# Designing a minibinder against archaeal RNA polymerase subunit H

The target is DNA-directed RNA polymerase subunit H from Archaea.

Target sequence: MMGHQWVPKHRLMKEDEVLALLAKYGIRKNQLPKMLDGDPMAMLVGAKPGDVIEITRVRETSGENKYYRVVVRSLME

Starting binder, a 78-residue minibinder: SAARRWFERNGELAAINYLGILAYPEDMLEGDERWKERVDRHLSPELREEARRLAEEAKEGSLEEAARRFVEAVRARS

Every structure here is computed, and every effect comes from comparing predicted interfaces rather than from measurement.

## Round 1

How do E to V at position 12, W to Y at position 35 and G to R at position 61 rate together as a change to binding? Beneficial, most likely, and all three enter the baseline, the best design so far.

The binder's V12 rests against target Y25, as the glutamate did. Binder Y35 keeps the tryptophan's contact with target P33 and adds L32, while the backbone hydrogen bond from binder position 61 moves from target N65 to R59. Better nonpolar fit may contribute, but no single mutation can take the credit.

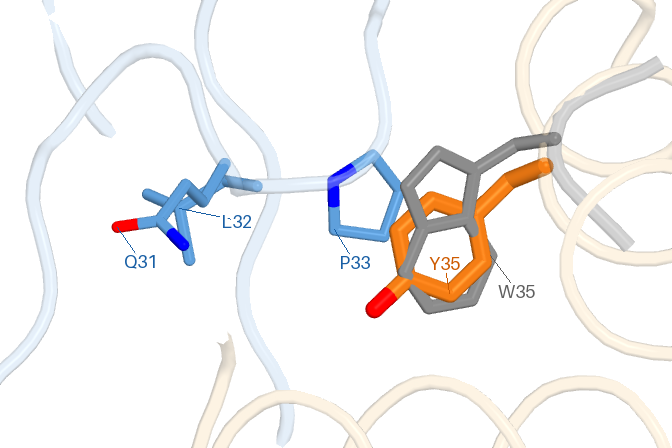
W to Y at position 35 beside target Q31, L32 and P33, with the old side chain gray, the new one orange and target residues blue. The close-ups each come from a single predicted structure, whose polar contacts are dashed; only those that persist from model to model count as bonds in the text.

## Round 2

What impact do G to P at position 11, Y to L at position 24 and D to P at position 32 have on binding strength? Predicted strength falls sharply, and the baseline stands.

The variant cannot be placed reliably on the target. Leucine lacks the ring and hydroxyl through which binder Y24 meets target R57, Y67 and N65, and proline cannot replace binder D32's salt bridge to target R69. Either proline might also distort the backbone, so the cause remains open.

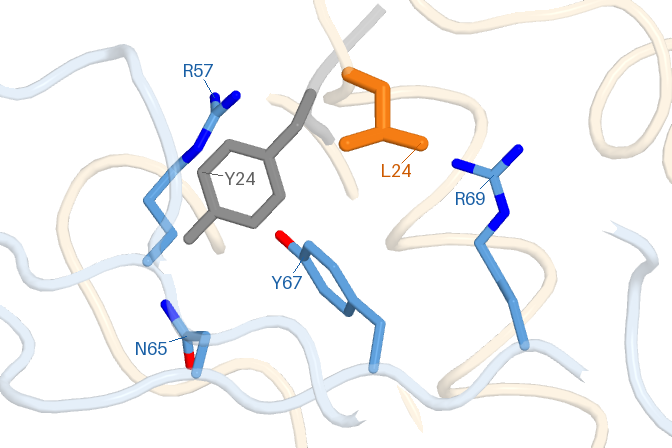
Y to L at position 24, with target R57, N65, Y67 and R69.

## Round 3

Does G to A at position 20 weaken the interaction? No, the predicted interaction tightens greatly, and A20 joins the baseline.

Glycine, in the binder's second helix, makes no lasting contact with the target, whereas alanine's methyl group sits against target Y67. It probably fills a small gap beside the ring, and alanine's preference for helices may also help.

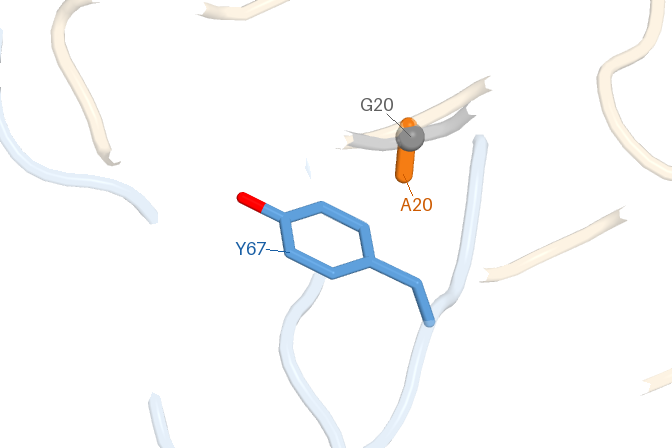
G to A at position 20, with target Y67.

## Round 4

How does L to W at position 63 rate? Very harmful to binding, most likely, so the leucine stays.

In the fifth helix, binder L63 lies against target N65 and Y67 and hydrogen bonds to N65 through its backbone. With tryptophan, no dependable binding arrangement emerges. The large ring system may not fit the space.

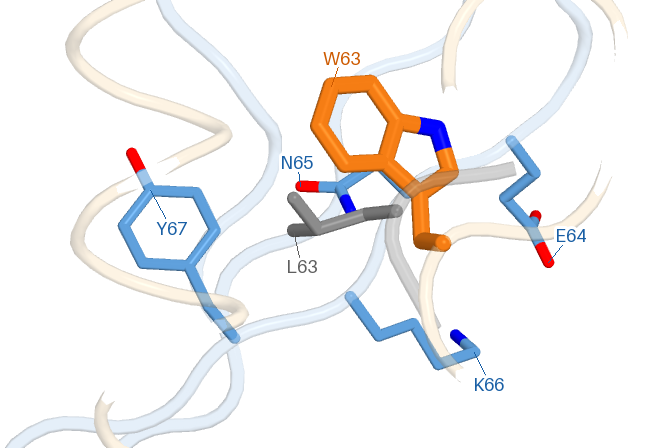
L to W at position 63, with target E64, N65, K66 and Y67.

## Round 5

What does L to Q at position 63 do to binding strength? It drops steeply in the prediction, and the baseline is unchanged.

Again the binder's placement is uncertain. Glutamine is close to leucine in size but brings a polar amide toward target Y67. Together with the tryptophan result, this suggests that the site needs both moderate size and nonpolar character.

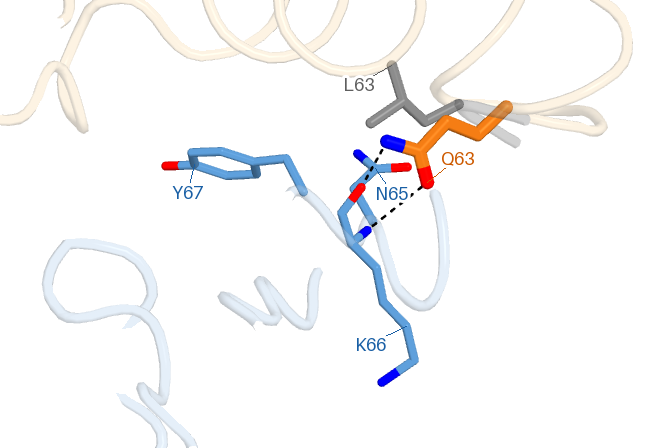
L to Q at position 63, with target N65, K66 and Y67.

## Round 6

Does E to F at position 64 weaken the interaction? Yes, by a wide predicted margin, and the glutamate is retained.

Binder E64, also in the fifth helix, forms a salt bridge with target K24 and a hydrogen bond with Y25. Phenylalanine still touches Y25 but can make neither bond, and binder I16 loses its own contact with Y25. Nonpolar contact appears to be a poor substitute for polar bonding here.

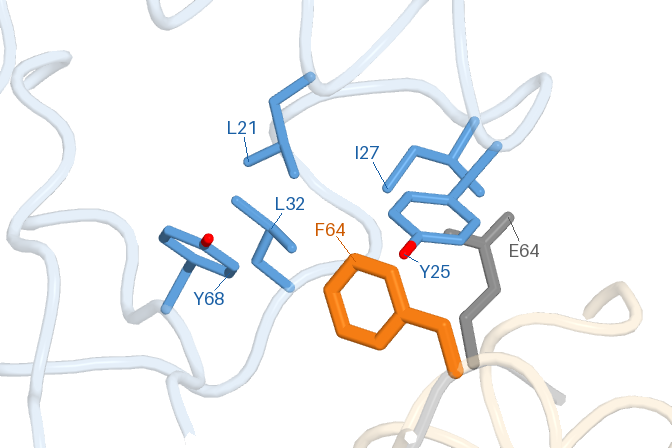
E to F at position 64, with the old binder laid onto the new pose and target L21, Y25, I27, L32 and Y68 drawn.

## Round 7

How do N to F at position 17, L to D at position 63 and E to Q at position 64 rate together? Strongly harmful to predicted binding, and none is kept.

No trustworthy complex results. The binder gives up the amide that bonds to the backbone of target Y68, puts a charge where leucine met target Y67, and loses the charge that paired with target K24. Any of these could matter.

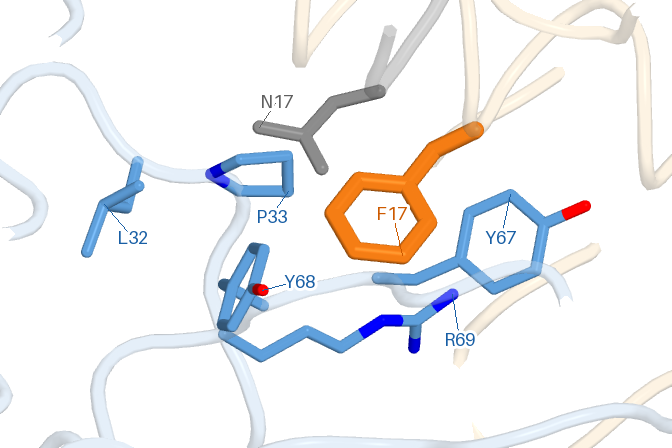
N to F at position 17, with target L32, P33, Y67, Y68 and R69.

## Round 8

What is the impact of Y to F at position 24? Computed binding strength decreases greatly, so the tyrosine remains.

This binder loop residue loses only its hydroxyl. The ring still lies against target R57, but both the hydrogen bond to N65 and the contact with Y67 disappear. The hydroxyl probably holds the ring in position as well as supplying a bond.

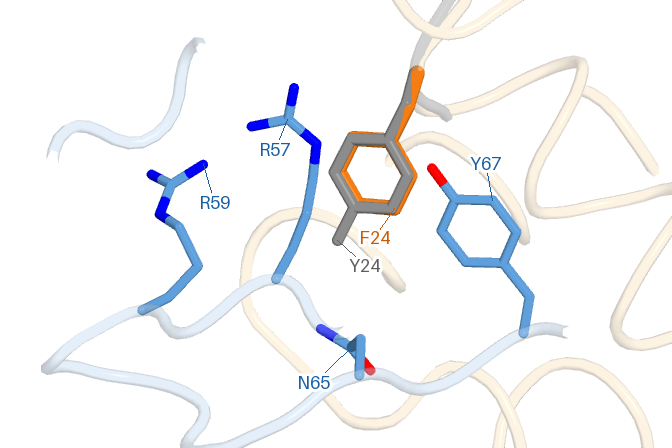
Y to F at position 24, with target R57, R59, N65 and Y67.

## Round 9

Does I to F at position 16 weaken the interaction? Yes, severely according to the prediction, and the baseline holds.

From the second helix, binder I16 touches both Y25 and Y67 of the target. Phenylalanine leaves the binder without a well-defined position. It is also hydrophobic, so its greater bulk or flat shape is the likelier problem.

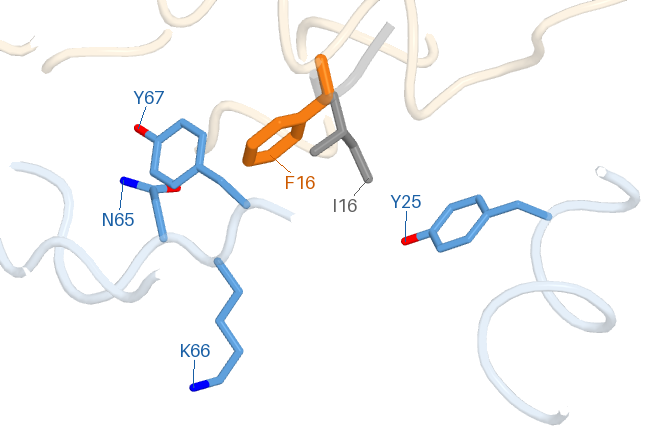
I to F at position 16, with target Y25, N65, K66 and Y67.

## Round 10

How does L to G at position 13 rate? Harmful to binding, most likely, and it is set aside.

Binder L13 reaches from the second helix into a hydrophobic patch of target L21, Y25, I27, L32 and Y68. Glycine only grazes Y25 and I27, and binder I16 and Y24 both lose contact with target Y67. Emptying the patch seems to loosen neighboring parts of the interface.

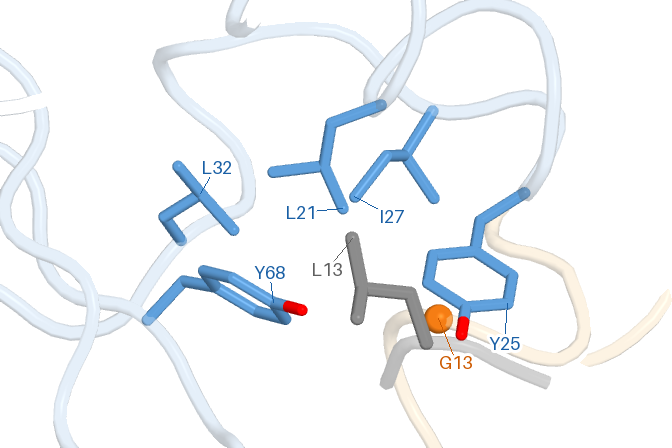
L to G at position 13, with target L21, Y25, I27, L32 and Y68.

## Round 11

What impact do Y to R at position 24, D to N at position 32 and E to A at position 64 have? Predicted binding becomes far weaker, and all three are dropped.

The modelled placement is unreliable. Arginine could be repelled by target R57, while the other mutations remove acids that can pair with target R69 and K24. Their separate effects cannot be read from this variant.

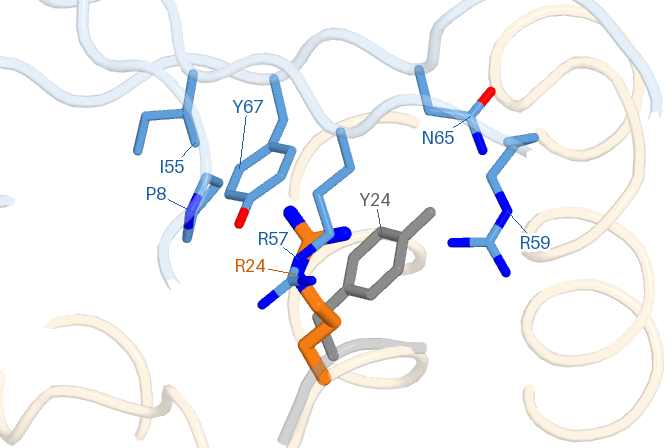
Y to R at position 24, with the variant laid onto the earlier design's pose and target P8, I55, R57, R59, N65 and Y67 drawn.

## Round 12

Does L to N at position 29 weaken the interaction? No, it is predicted to tighten, and N29 enters the baseline.

The leucine, in a binder loop, lies against target M35 and R69. Asparagine only brushes K34, M35 and D39, while binder D32 now nestles against target R69 in addition to its salt bridge. A polar residue may suit these charged surroundings and leave D32 more room, though the contacts explain the gain only partly.

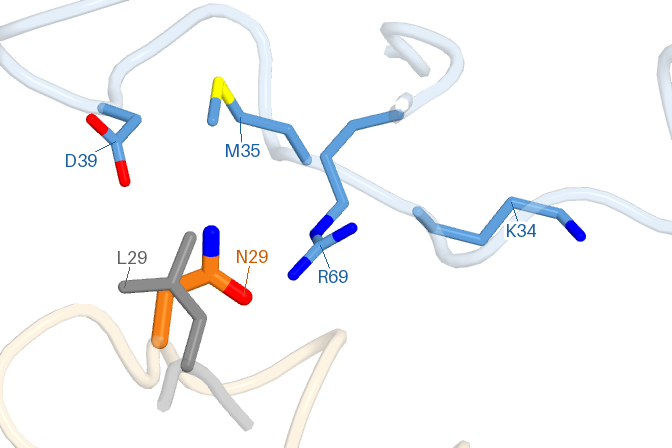
L to N at position 29, with target K34, M35, D39 and R69.

## Round 13

How does A to G at position 20 rate? Very harmful to binding, most likely, so alanine is kept.

Removing the methyl group removes this position's contact with target Y67. The result mirrors round 3 and shows that the predicted benefit of binder A20 persists alongside N29.

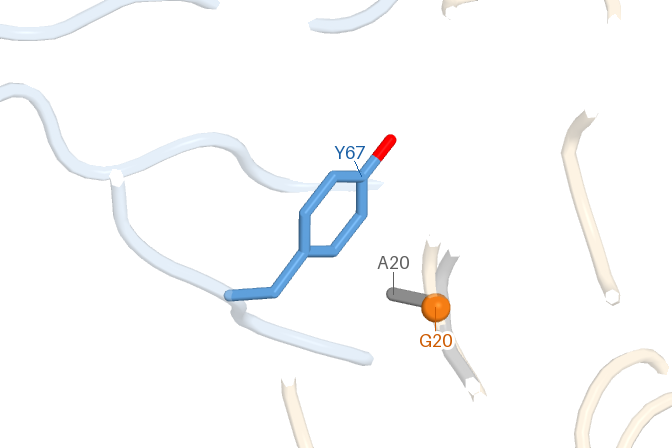
A to G at position 20, with target Y67.

## Round 14

What does N to F at position 17 do on its own? Predicted binding strength falls a long way, and the asparagine stays.

Binder N17, in the second helix, touches target P33 and hydrogen bonds to the backbone of Y68. Phenylalanine keeps P33 and reaches Y67 and R69, but forfeits that bond. Binder R9 and N10 also lose their bonds to target Q31, and binder L13 loses target L21. The ring probably shifts the binder, and contacts gained elsewhere, including binder M28 with target Y67, do not compensate.

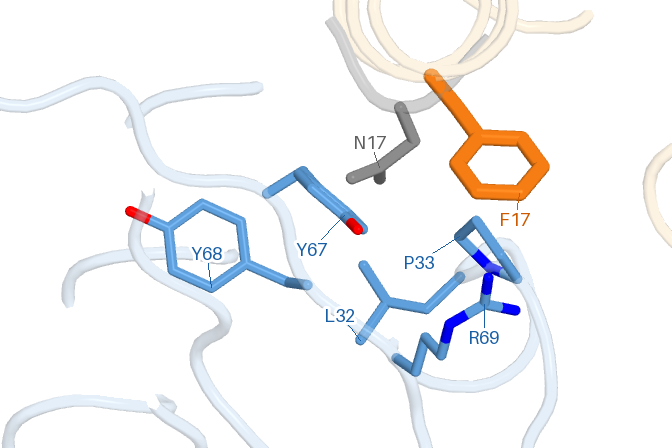
N to F at position 17, with target L32, P33, Y67, Y68 and R69.

## Round 15

Does I to D at position 16 weaken the interaction? Yes, the modelled interaction is much weaker, and isoleucine is retained.

Aspartate loses target Y25 and only skims K66 and Y67. Binder R9, V12 and L13 also lose contact with target Q31, Y25 and L32, respectively. Taken with round 9, this suggests that the space between the target's tyrosines suits a medium-sized aliphatic side chain.

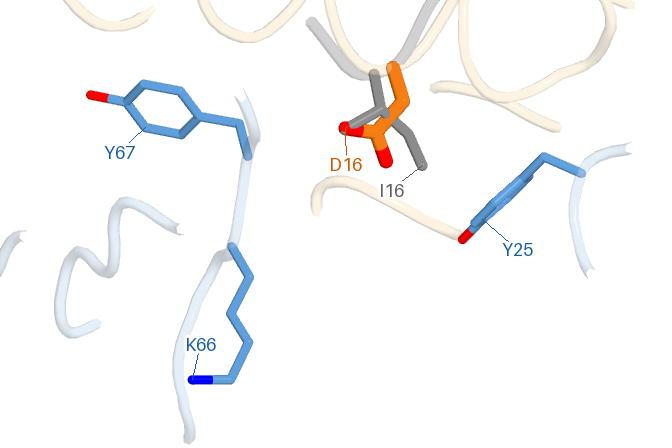
I to D at position 16, with target Y25, K66 and Y67.

## Round 16

How does D to V at position 27 rate? Harmful to binding, most likely, and the baseline stands.

From its loop, binder D27 touches target P8, forms a salt bridge with R57 and hydrogen bonds to Y67. Valine keeps only a faint contact with R57, and binder D32 sits less closely against target R69. The missing carboxylate is the probable cause.

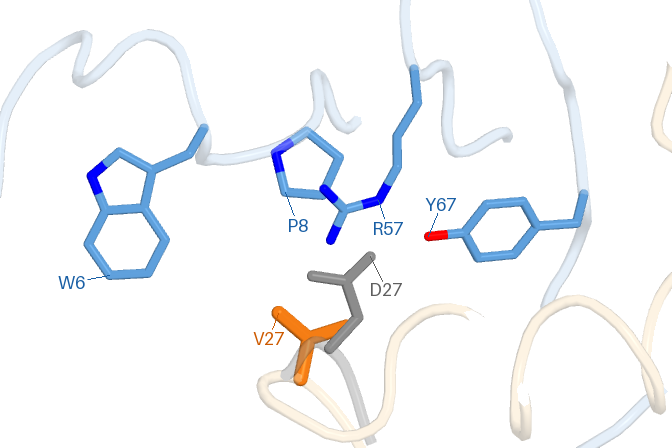
D to V at position 27, with target W6, P8, R57 and Y67.

## Round 17

What impact do L to A at position 13, K to R at position 59 and R to G at position 61 have? Computed binding strength decreases greatly, and none is adopted.

Binder A13 reaches target Y25 and I27 but no longer L21, L32 or Y68. Binder position 59 goes from marginal contact to none that persists, while binder G61 bonds through its backbone to target R59 and N65. The underfilled patch echoes round 10, but the loss cannot be assigned to that mutation alone.

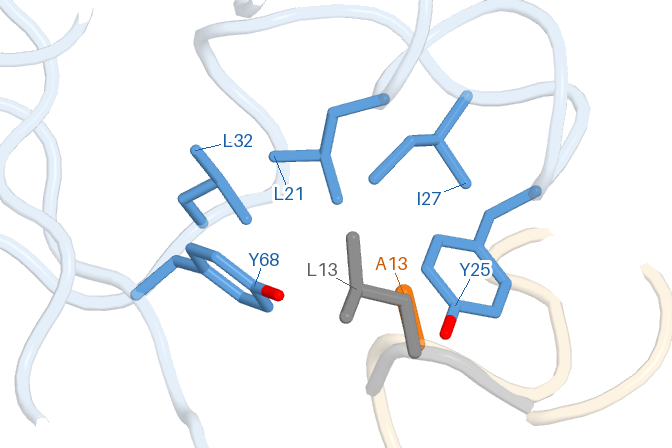
L to A at position 13, with target L21, Y25, I27, L32 and Y68.

## The resulting design

The best design comes from round 12 and carries V12, A20, N29, Y35 and R61. Its interface is modelled with confidence, and it is predicted to bind far better than the starting binder.

Final sequence: SAARRWFERNGVLAAINYLAILAYPEDMNEGDERYKERVDRHLSPELREEARRLAEEAKERSLEEAARRFVEAVRARS

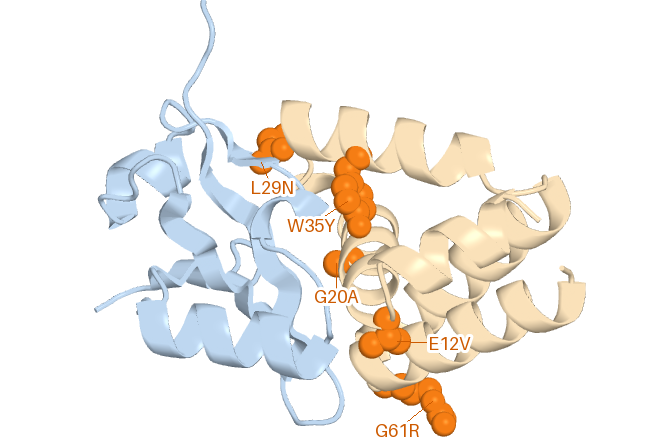
The whole final complex, with the target pale blue, the binder pale orange and side chains that differ from the start as orange spheres.

## What this target wants from a binder

The predictions favor a closely fitted nonpolar core. Binder L13 fills the patch around target L21, Y25, I27, L32 and Y68, binder I16 spans target Y25 and Y67, and binder A20 and L63 also meet Y67. These positions appear to need aliphatic side chains: small at 20 and medium-sized at the others.

Around that core, the predictions favor specific polar partners. The binder's N17 amide bonds to the backbone of target Y68, its Y24 hydroxyl to target N65, its D27 carboxylate to target R57 and Y67, and its E64 to target Y25. At binder position 29, asparagine is preferred to leucine. Binder D32 pairs with target R69, though its value is never isolated, and V12, Y35 and R61 are supported only as a group.

The predictions argue against glycine at binder positions 13 and 20, bulky rings or polar side chains at 16 and 63, and nonpolar replacements at 17, 24, 27 and 64, even when the new side chain still touches the target.